# Mutations in an antibody Fv at the surface of a bacterial ferredoxin

The binder covers a patch of bacterial ferredoxin formed by a cysteine-rich loop, a neighbouring serine- and tyrosine-bearing loop and the C-terminal helix. All structures and outcomes here are computed predictions, not laboratory measurements.

Target sequence: MATHFVTLITPEGETRLECSEDLSILDTASAHGLALPAVCRGGACSACVAKQVAGEAPDQSEQSYLSDEEVEAGYVLLCVAYARGECSFETHKTAEYLEQLAAKEV

Starting Fv: VH: EVQLQQSGAELVKPGASVKLSCTSSGFSLLLYTLQWVKQRPEEGLEWIGRINPHIGEAKYDPKFQGKATITVDTSSNTAYLQLNSLTSEDTALYYCTRLDDTEYELYYYWGQGTLVTVSA VL: DIQMTQSPASLSASVGETVTITCRASGNISGSLSWFQQKQGKSPQLLVYSADTLADGVPSRFSGSGSGTQYSLKINSLQPEDFGTYYCQHLNSKPTTFGGGTKLEIK

In silico complex, binder last:
Amino acid sequence: MATHFVTLITPEGETRLECSEDLSILDTASAHGLALPAVCRGGACSACVAKQVAGEAPDQSEQSYLSDEEVEAGYVLLCVAYARGECSFETHKTAEYLEQLAAKEV
Amino acid sequence: EVQLQQSGAELVKPGASVKLSCTSSGFSLLLYTLQWVKQRPEEGLEWIGRINPHIGEAKYDPKFQGKATITVDTSSNTAYLQLNSLTSEDTALYYCTRLDDTEYELYYYWGQGTLVTVSA
Amino acid sequence: DIQMTQSPASLSASVGETVTITCRASGNISGSLSWFQQKQGKSPQLLVYSADTLADGVPSRFSGSGSGTQYSLKINSLQPEDFGTYYCQHLNSKPTTFGGGTKLEIK
């Protein structure tokens, strides 16, 4: 089973994890005792949102909350994100995400 | 106070279409996922689909593809469910519901339901 | 699609008893499971989300548990207001599905 190093930059510090391609980044963090925010766990809300700061884009094809533009900008729903290469994320980004969404008001 | 007010009961003929509405008061629909749920008499709940209003794109259960269309009008804070080619199997109570995950706590707001009766 | 098998389909119990309702998913849903209560003639109401987190205002006699494909709702010391129908729902895939429901009736 292929694995990749994922770095999670949380408010409490930086953690580097080895993630299987078959396990979400959120579930990998939980298995290593790192609690990350989650509510729906199904890619339908912003509770688990992070922002990618380096590396390979994860597979988050199951997410249904972020726009294509937001995905291209580096937003990731960790609960349905699967590593496909070495990558790094800033976690706990719900407030930032909602603020930028409100600023896009049509 | 958040409320979801659904449109009134519908009595329609087979083959017709109907468009149900769900209006939010108290909060904008813009930031939250809205879902539609079907419940036939004396049966369980069936998920029809959801929409994220800021994207405007809906996702559906495959058995409702082509049957249902979910849209939203954020300026009027109203979501819609259109049902096409009605049959007796579409006779059901239809709920709209909204997930609100403010402060990492999940709240579900449900409309009162709209009864659709399909009768020849 | 992930199918949800909810059991039992119906259950009779007395006030004060403890009951357990289960949902089994045909594939891993990673804790993306909610429990709802529906009383006759009313909209469903959320009891538990993320498998084991109680919704705001829900009495502590309710508890959820499980991971992977197996999930349970436990109701300790049943009260008269707890009788009704219970549903599970997963959100980890498209489409989202409900379990078939469990009708909890007073004995």

Numbering is sequential along each chain. Each variant is built on and compared with the template, the best design so far.

## Light-chain Y49E+S50N+K94F

Light-chain Y49E+S50N+K94F is a large predicted regression from the template. In the template, Tyr49 and Ser50 engage target Val39, while Lys94 hydrogen-bonds to the backbone of target Glu62 and Gln63. The variant has no reliable pose, so its contacts cannot explain the loss.

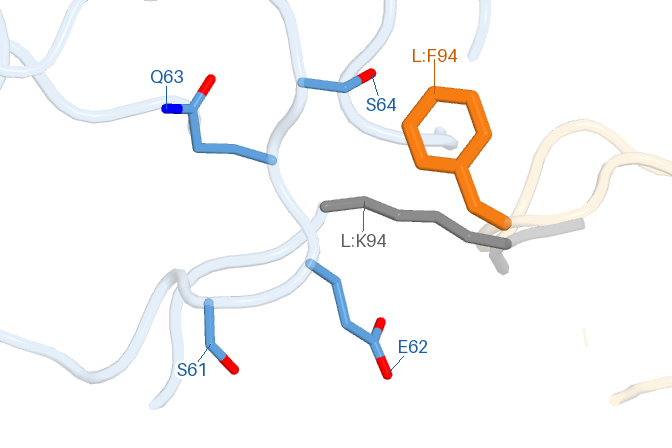
Light-chain K94F, overlaid on the template's pose near target Glu62 and Gln63, with the old side chain gray, the new one orange and target residues blue. These views use one predicted model apiece and draw its polar contacts as dashes; the text counts only contacts that most of the models share.

## Heavy-chain L106F

The heavy-chain L106F form is predicted to perform on a par with the template. Leucine and phenylalanine both rest against target Val39, suggesting that either hydrophobic side chain serves at this CDR-H3 position. Leu106 stays.

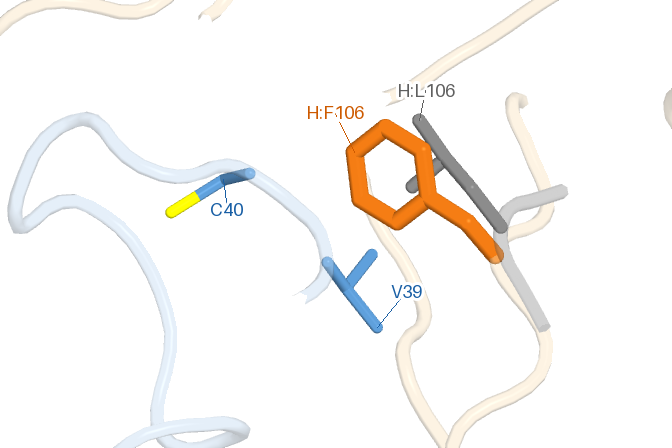
Heavy-chain L106F beside target Val39 and Cys40.

## Heavy-chain T33Y + light-chain S30H

With heavy-chain T33Y and light-chain S30H, the modelled grip holds steady. Tyr33 trades threonine's hydrogen bond to the target Ala44 backbone for packing and bonds around Ser64 and Tyr65. Heavy-chain Asn52 stops packing against Tyr65, possibly offsetting this. His30 keeps the backbone bond to target Arg41. Neither mutation is retained.

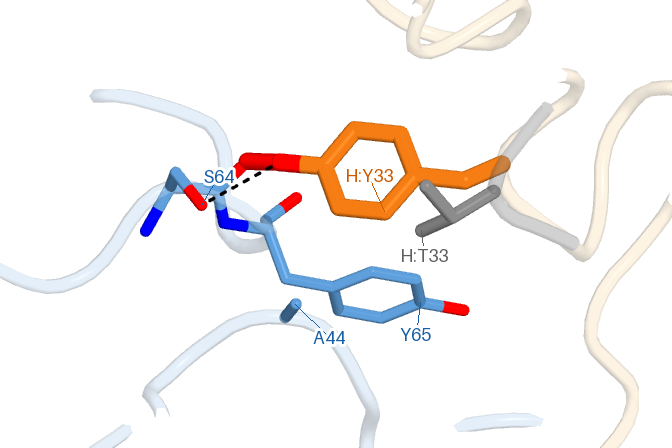
Heavy-chain T33Y with target Ala44, Ser64 and Tyr65.

## Heavy-chain Y104S

Should the binder carry heavy-chain Y104S, its predicted affinity stays about level. Tyr104 lies against target Pro37, Ala47 and Thr94, whereas serine only grazes Val39. The ring appears dispensable, or new contacts from heavy-chain Asn52 and Asp101 compensate. The template is unchanged.

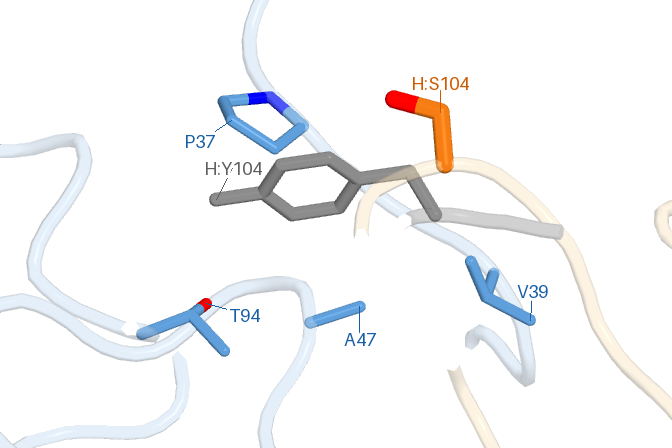
Heavy-chain Y104S among target Pro37, Val39, Ala47 and Thr94.

## Heavy-chain N52L

Heavy-chain N52L leaves the computed hold much as it was. Leucine preserves this CDR-H2 position's packing against target Tyr65 but cannot bond to its backbone, so that bond seems to matter little. Asn52 remains.

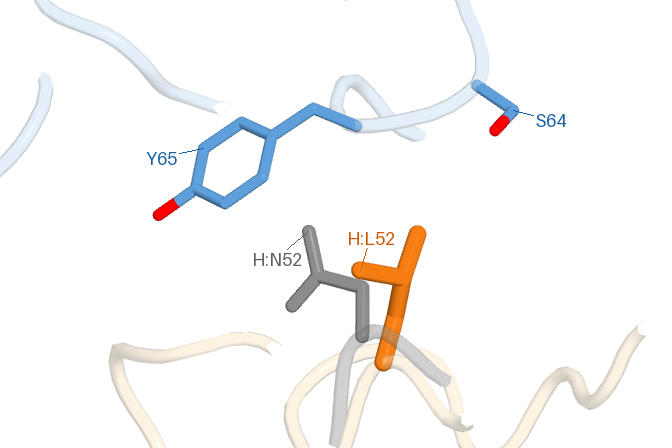
Heavy-chain N52L near target Ser64 and Tyr65.

## Heavy-chain R50I + light-chain S32Y+L91S

Where heavy-chain R50I joins light-chain S32Y+L91S, predicted affinity drops sharply. In the template, Arg50 contacts target Ala44 and Ser64, Ser32 meets Cys40 and Arg41, and Leu91 brushes Cys40 and Gly42. Tyrosine may crowd this loop, but no dependable pose emerges to show it.

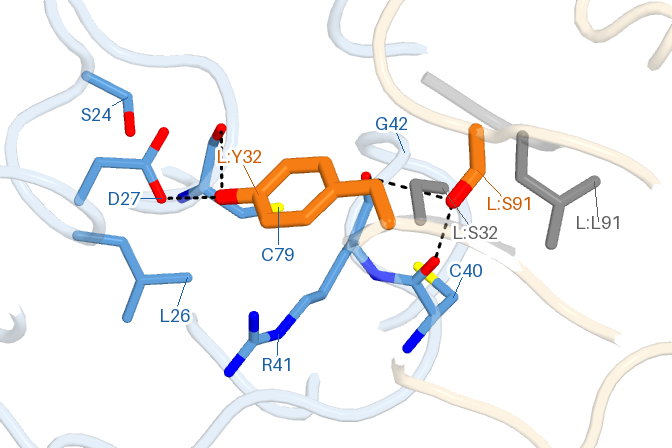
Light-chain S32Y+L91S near target Cys40, Arg41 and Gly42.

## Heavy-chain L30Y

Heavy-chain L30Y is a predicted improvement and becomes the template. Leu30 in CDR-H1 makes no lasting contact, but tyrosine reaches target Leu101 and Glu105, and heavy-chain Leu31 gains Ala102. A long aromatic side chain with a polar tip plausibly suits this partly hydrophobic, partly charged end of the helix.

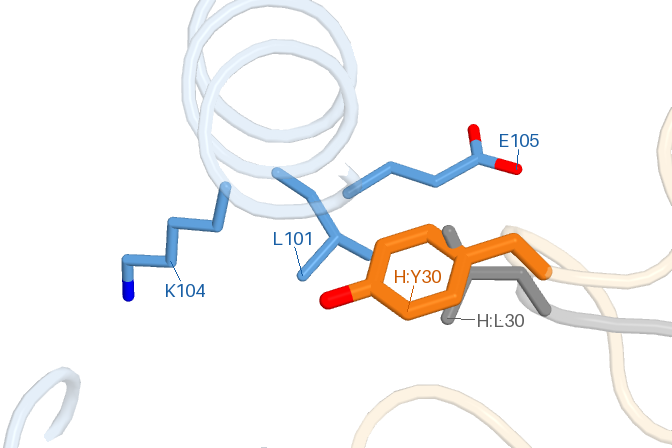
Heavy-chain L30Y beside target Leu101, Lys104 and Glu105.

## Heavy-chain L31E+H54W+D101F

The heavy-chain L31E+H54W+D101F form is predicted to perform worse than the template. Glu31 bonds to target Ser46 and Tyr65 but leaves Leu101 and Ala102. Trp54 loses histidine's hold on Tyr65, and Phe101 replaces aspartate's bonds to Ser46 and Ala47 with packing on Ala44 and Cys45. Heavy-chain Tyr30 also loses its helix contacts. Any of these changes could contribute.

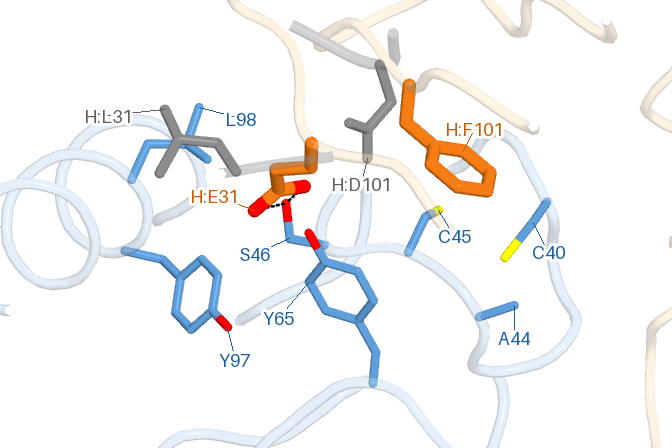
Heavy-chain L31E+D101F around target Ala44, Cys45, Ser46, Tyr65 and Leu98.

## Heavy-chain D100N+D101N

Provided heavy-chain D100N+D101N is present, the modelled grip tightens greatly, and the pair is carried forward. Position 100 has no stable contact before or after. Asn101 keeps contacts with target Cys45 and Ser46 but loses others, so contacts alone do not explain the gain. Removing two negative charges near an acidic target may help, and an amide can also donate hydrogen bonds.

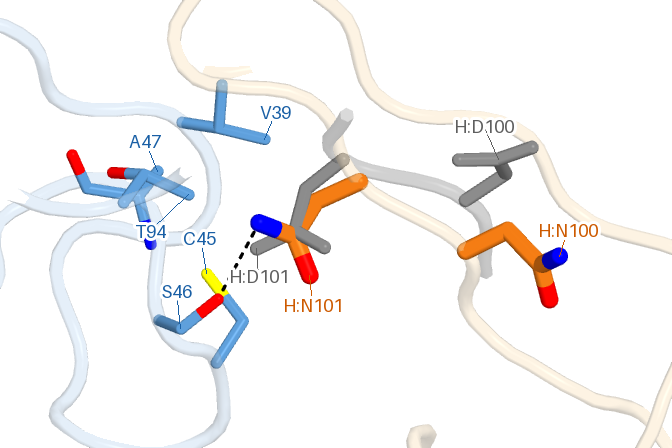
Heavy-chain D100N+D101N near target Cys45, Ser46 and Ala47.

## Heavy-chain N52P + light-chain G31V+P95A

Should the binder carry heavy-chain N52P and light-chain G31V+P95A, its predicted affinity rises, and all three enter the template. Val31 packs against target Arg41, which glycine hardly reaches. Pro52 gives up asparagine's bond to the target Ser64 backbone and only skims Ser64 and Tyr65, while heavy-chain Ile55 gains packing on Tyr65. Ala95, like the proline it replaces, has no steady contact. Their contributions cannot be separated.

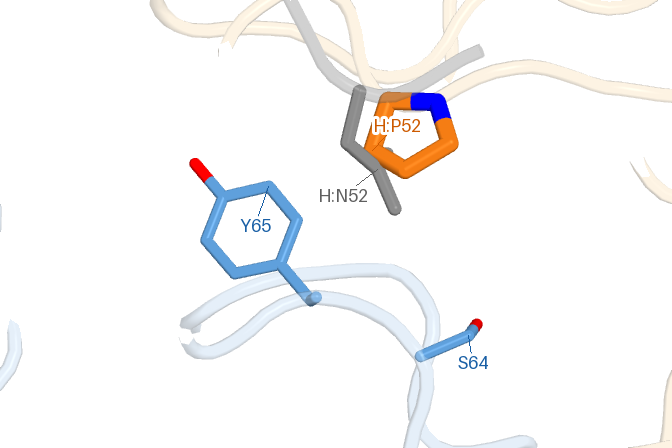
Heavy-chain N52P beside target Ser64 and Tyr65.

## Heavy-chain Y30M + light-chain S30D+S50G

Heavy-chain Y30M with light-chain S30D+S50G leaves the computed hold looser. Met30 retains target Glu105 but loses Leu101 and Lys104. Asp30 brings a negative charge close to target Asp27, and Gly50 removes serine's hydrogen bond to Arg41. Each is a plausible cost.

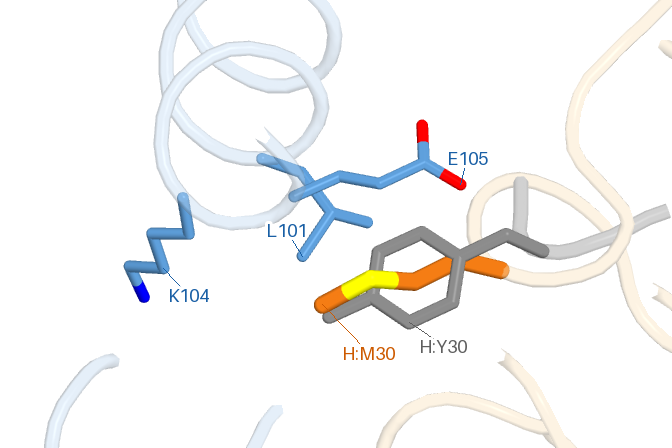
Heavy-chain Y30M with target Leu101, Lys104 and Glu105.

## Heavy-chain Y30N+N101D

Where heavy-chain Y30N+N101D is made, predicted affinity falls steeply. The shorter Asn30 keeps only Glu105 of tyrosine's three target partners. Asp101 still bonds to target Ser46 and Ala47 but loses the Ser46 backbone bond and Leu98 packing. The result fits a preference for neutral asparagine at 101, although both mutations may contribute.

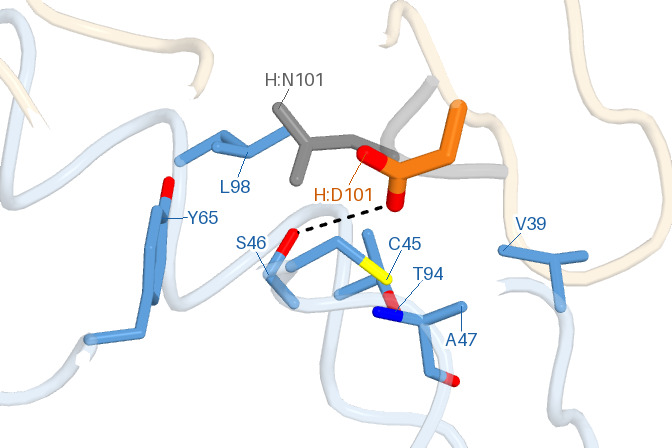
Heavy-chain N101D among target Cys45, Ser46, Ala47 and Leu98.

## Heavy-chain L31A+L99F + light-chain S32A

Heavy-chain L31A+L99F with light-chain S32A is a large predicted step back. Ala31 keeps the backbone bond to target Tyr65 but no longer reaches Leu101 or Ala102. Phe99 presses on target Ala44 and Cys45, where leucine barely meets the loop, and heavy-chain Asn101 loses its Ser46 backbone bond. Ala32 still contacts target Arg41. Lost helix packing and crowding of the loop are both possible causes.

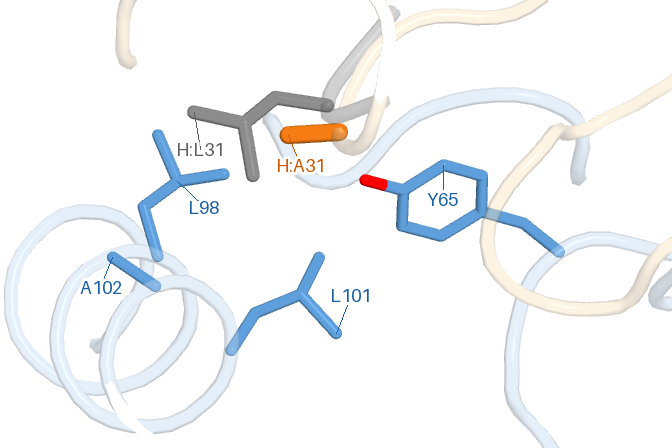
Heavy-chain L31A near target Tyr65, Leu101 and Ala102.

## Heavy-chain P52T+N100W+N101L

The heavy-chain P52T+N100W+N101L form is predicted to fall short of the template. Thr52 adds packing on target Tyr65, and Trp100 on Val39 and Cys40. Leu101 of the heavy chain bonds to target Ser46 and Ala47 through its backbone and still reaches Leu98, but its side chain cannot hydrogen-bond. The added packing apparently fails to offset this and losses elsewhere.

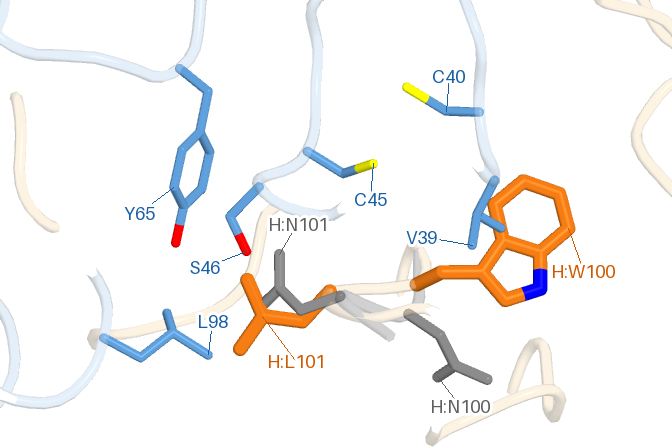
Heavy-chain N100W+N101L with target Val39, Cys40, Ser46 and Leu98.

## Heavy-chain N101V

With heavy-chain N101V alone, the modelled grip loosens greatly. Valine lies against target Val39 and Cys45, abandoning asparagine's bonds to Ser46 and Ala47 and its contact with Leu98. This variant isolates position 101 and suggests that a short, branched hydrophobic side chain cannot replace the amide.

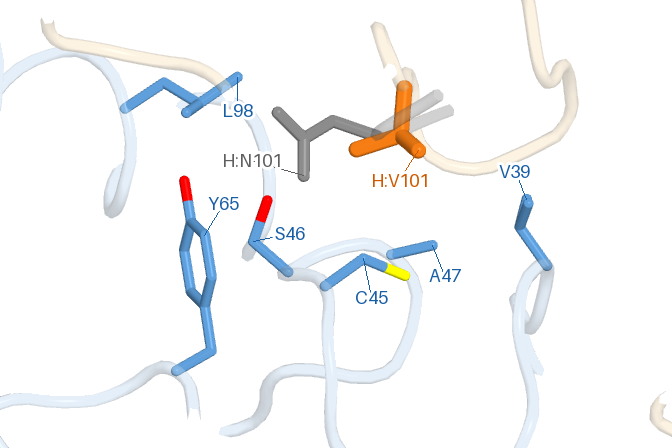
Heavy-chain N101V among target Val39, Cys45, Ser46, Ala47 and Leu98.

## Heavy-chain L31Y+P52L

Should the binder carry heavy-chain L31Y+P52L, its predicted affinity falls. Tyr31 keeps leucine's contacts and adds a bond to target Glu105, while Leu52 packs on Tyr65. However, heavy-chain Tyr30, Arg50 and Ile55 each lose a contact, so the larger side chains may displace their neighbours.

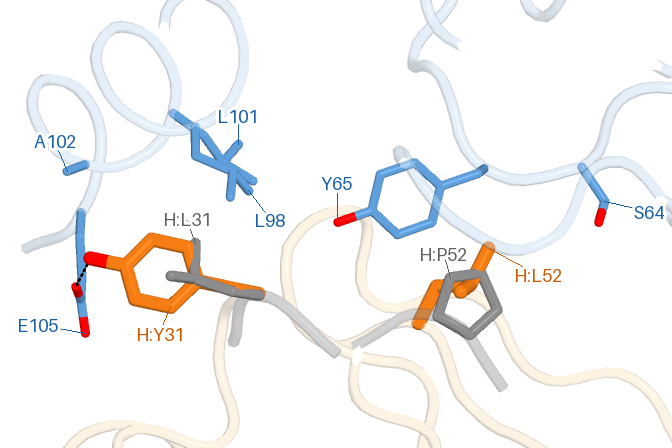
Heavy-chain L31Y+P52L near target Tyr65, Leu101, Ala102 and Glu105.

## Heavy-chain R50F

Heavy-chain R50F leaves the computed hold weaker. Phenylalanine keeps arginine's packing on target Ala44 and adds Ser64, while heavy-chain Tyr108 loses Val39. These contacts do not clearly explain the decline, though losing a positive charge against an acidic target may matter.

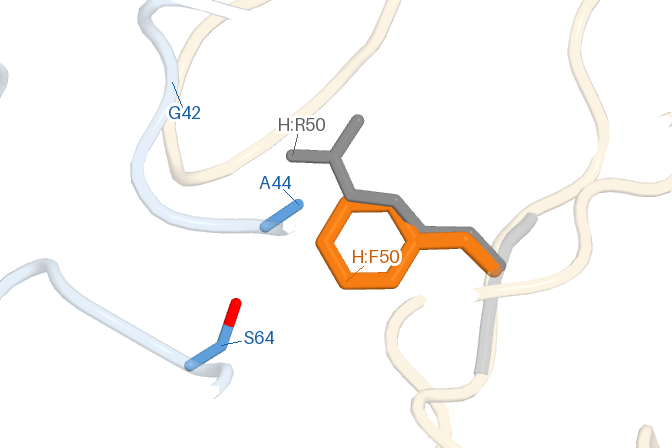
Heavy-chain R50F beside target Gly42, Ala44 and Ser64.

## Final design and preferences of the target

The best design carries heavy-chain L30Y+N52P+D100N+D101N and light-chain G31V+P95A. It is predicted to bind far better than the start, with a confidently modelled interface.

Final Fv: VH: EVQLQQSGAELVKPGASVKLSCTSSGFSLYLYTLQWVKQRPEEGLEWIGRIPPHIGEAKYDPKFQGKATITVDTSSNTAYLQLNSLTSEDTALYYCTRLNNTEYELYYYWGQGTLVTVSA VL: DIQMTQSPASLSASVGETVTITCRASGNISVSLSWFQQKQGKSPQLLVYSADTLADGVPSRFSGSGSGTQYSLKINSLQPEDFGTYYCQHLNSKATTFGGGTKLEIK

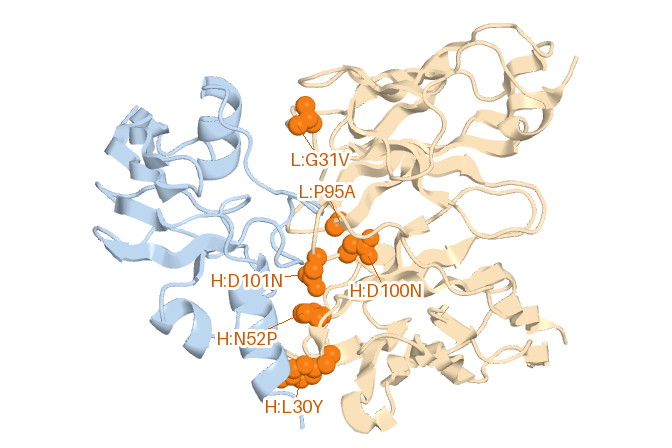
The final complex, with the target pale blue, the binder pale orange and the mutated side chains as orange spheres.

The predictions favor a neutral amide at heavy-chain 101, bonding to target Ser46 and Ala47, paired with Asn100. On the target's helix, they favor an aromatic at heavy-chain 30 and leucine at 31, together covering Leu101, Ala102, Lys104 and Glu105. Arginine is preferred to phenylalanine at heavy-chain 50, beside target Ala44.

Heavy-chain His54 and Ile55 hold target Tyr65, and the modest side chains of light-chain Val31, Ser32 and Ser50 surround Arg41, although none is tested alone. Heavy-chain 52, 104 and 106 each tolerate a substitution in the starting design.

The predictions argue against valine at heavy-chain 101. Less certainly, because the evidence comes from combined mutations, they disfavor acidic residues at heavy-chain 100 and 101 or near target Asp27, smaller side chains at heavy-chain 30 and 31, and added bulk against the cysteine-rich loop at the expense of its hydrogen bonds.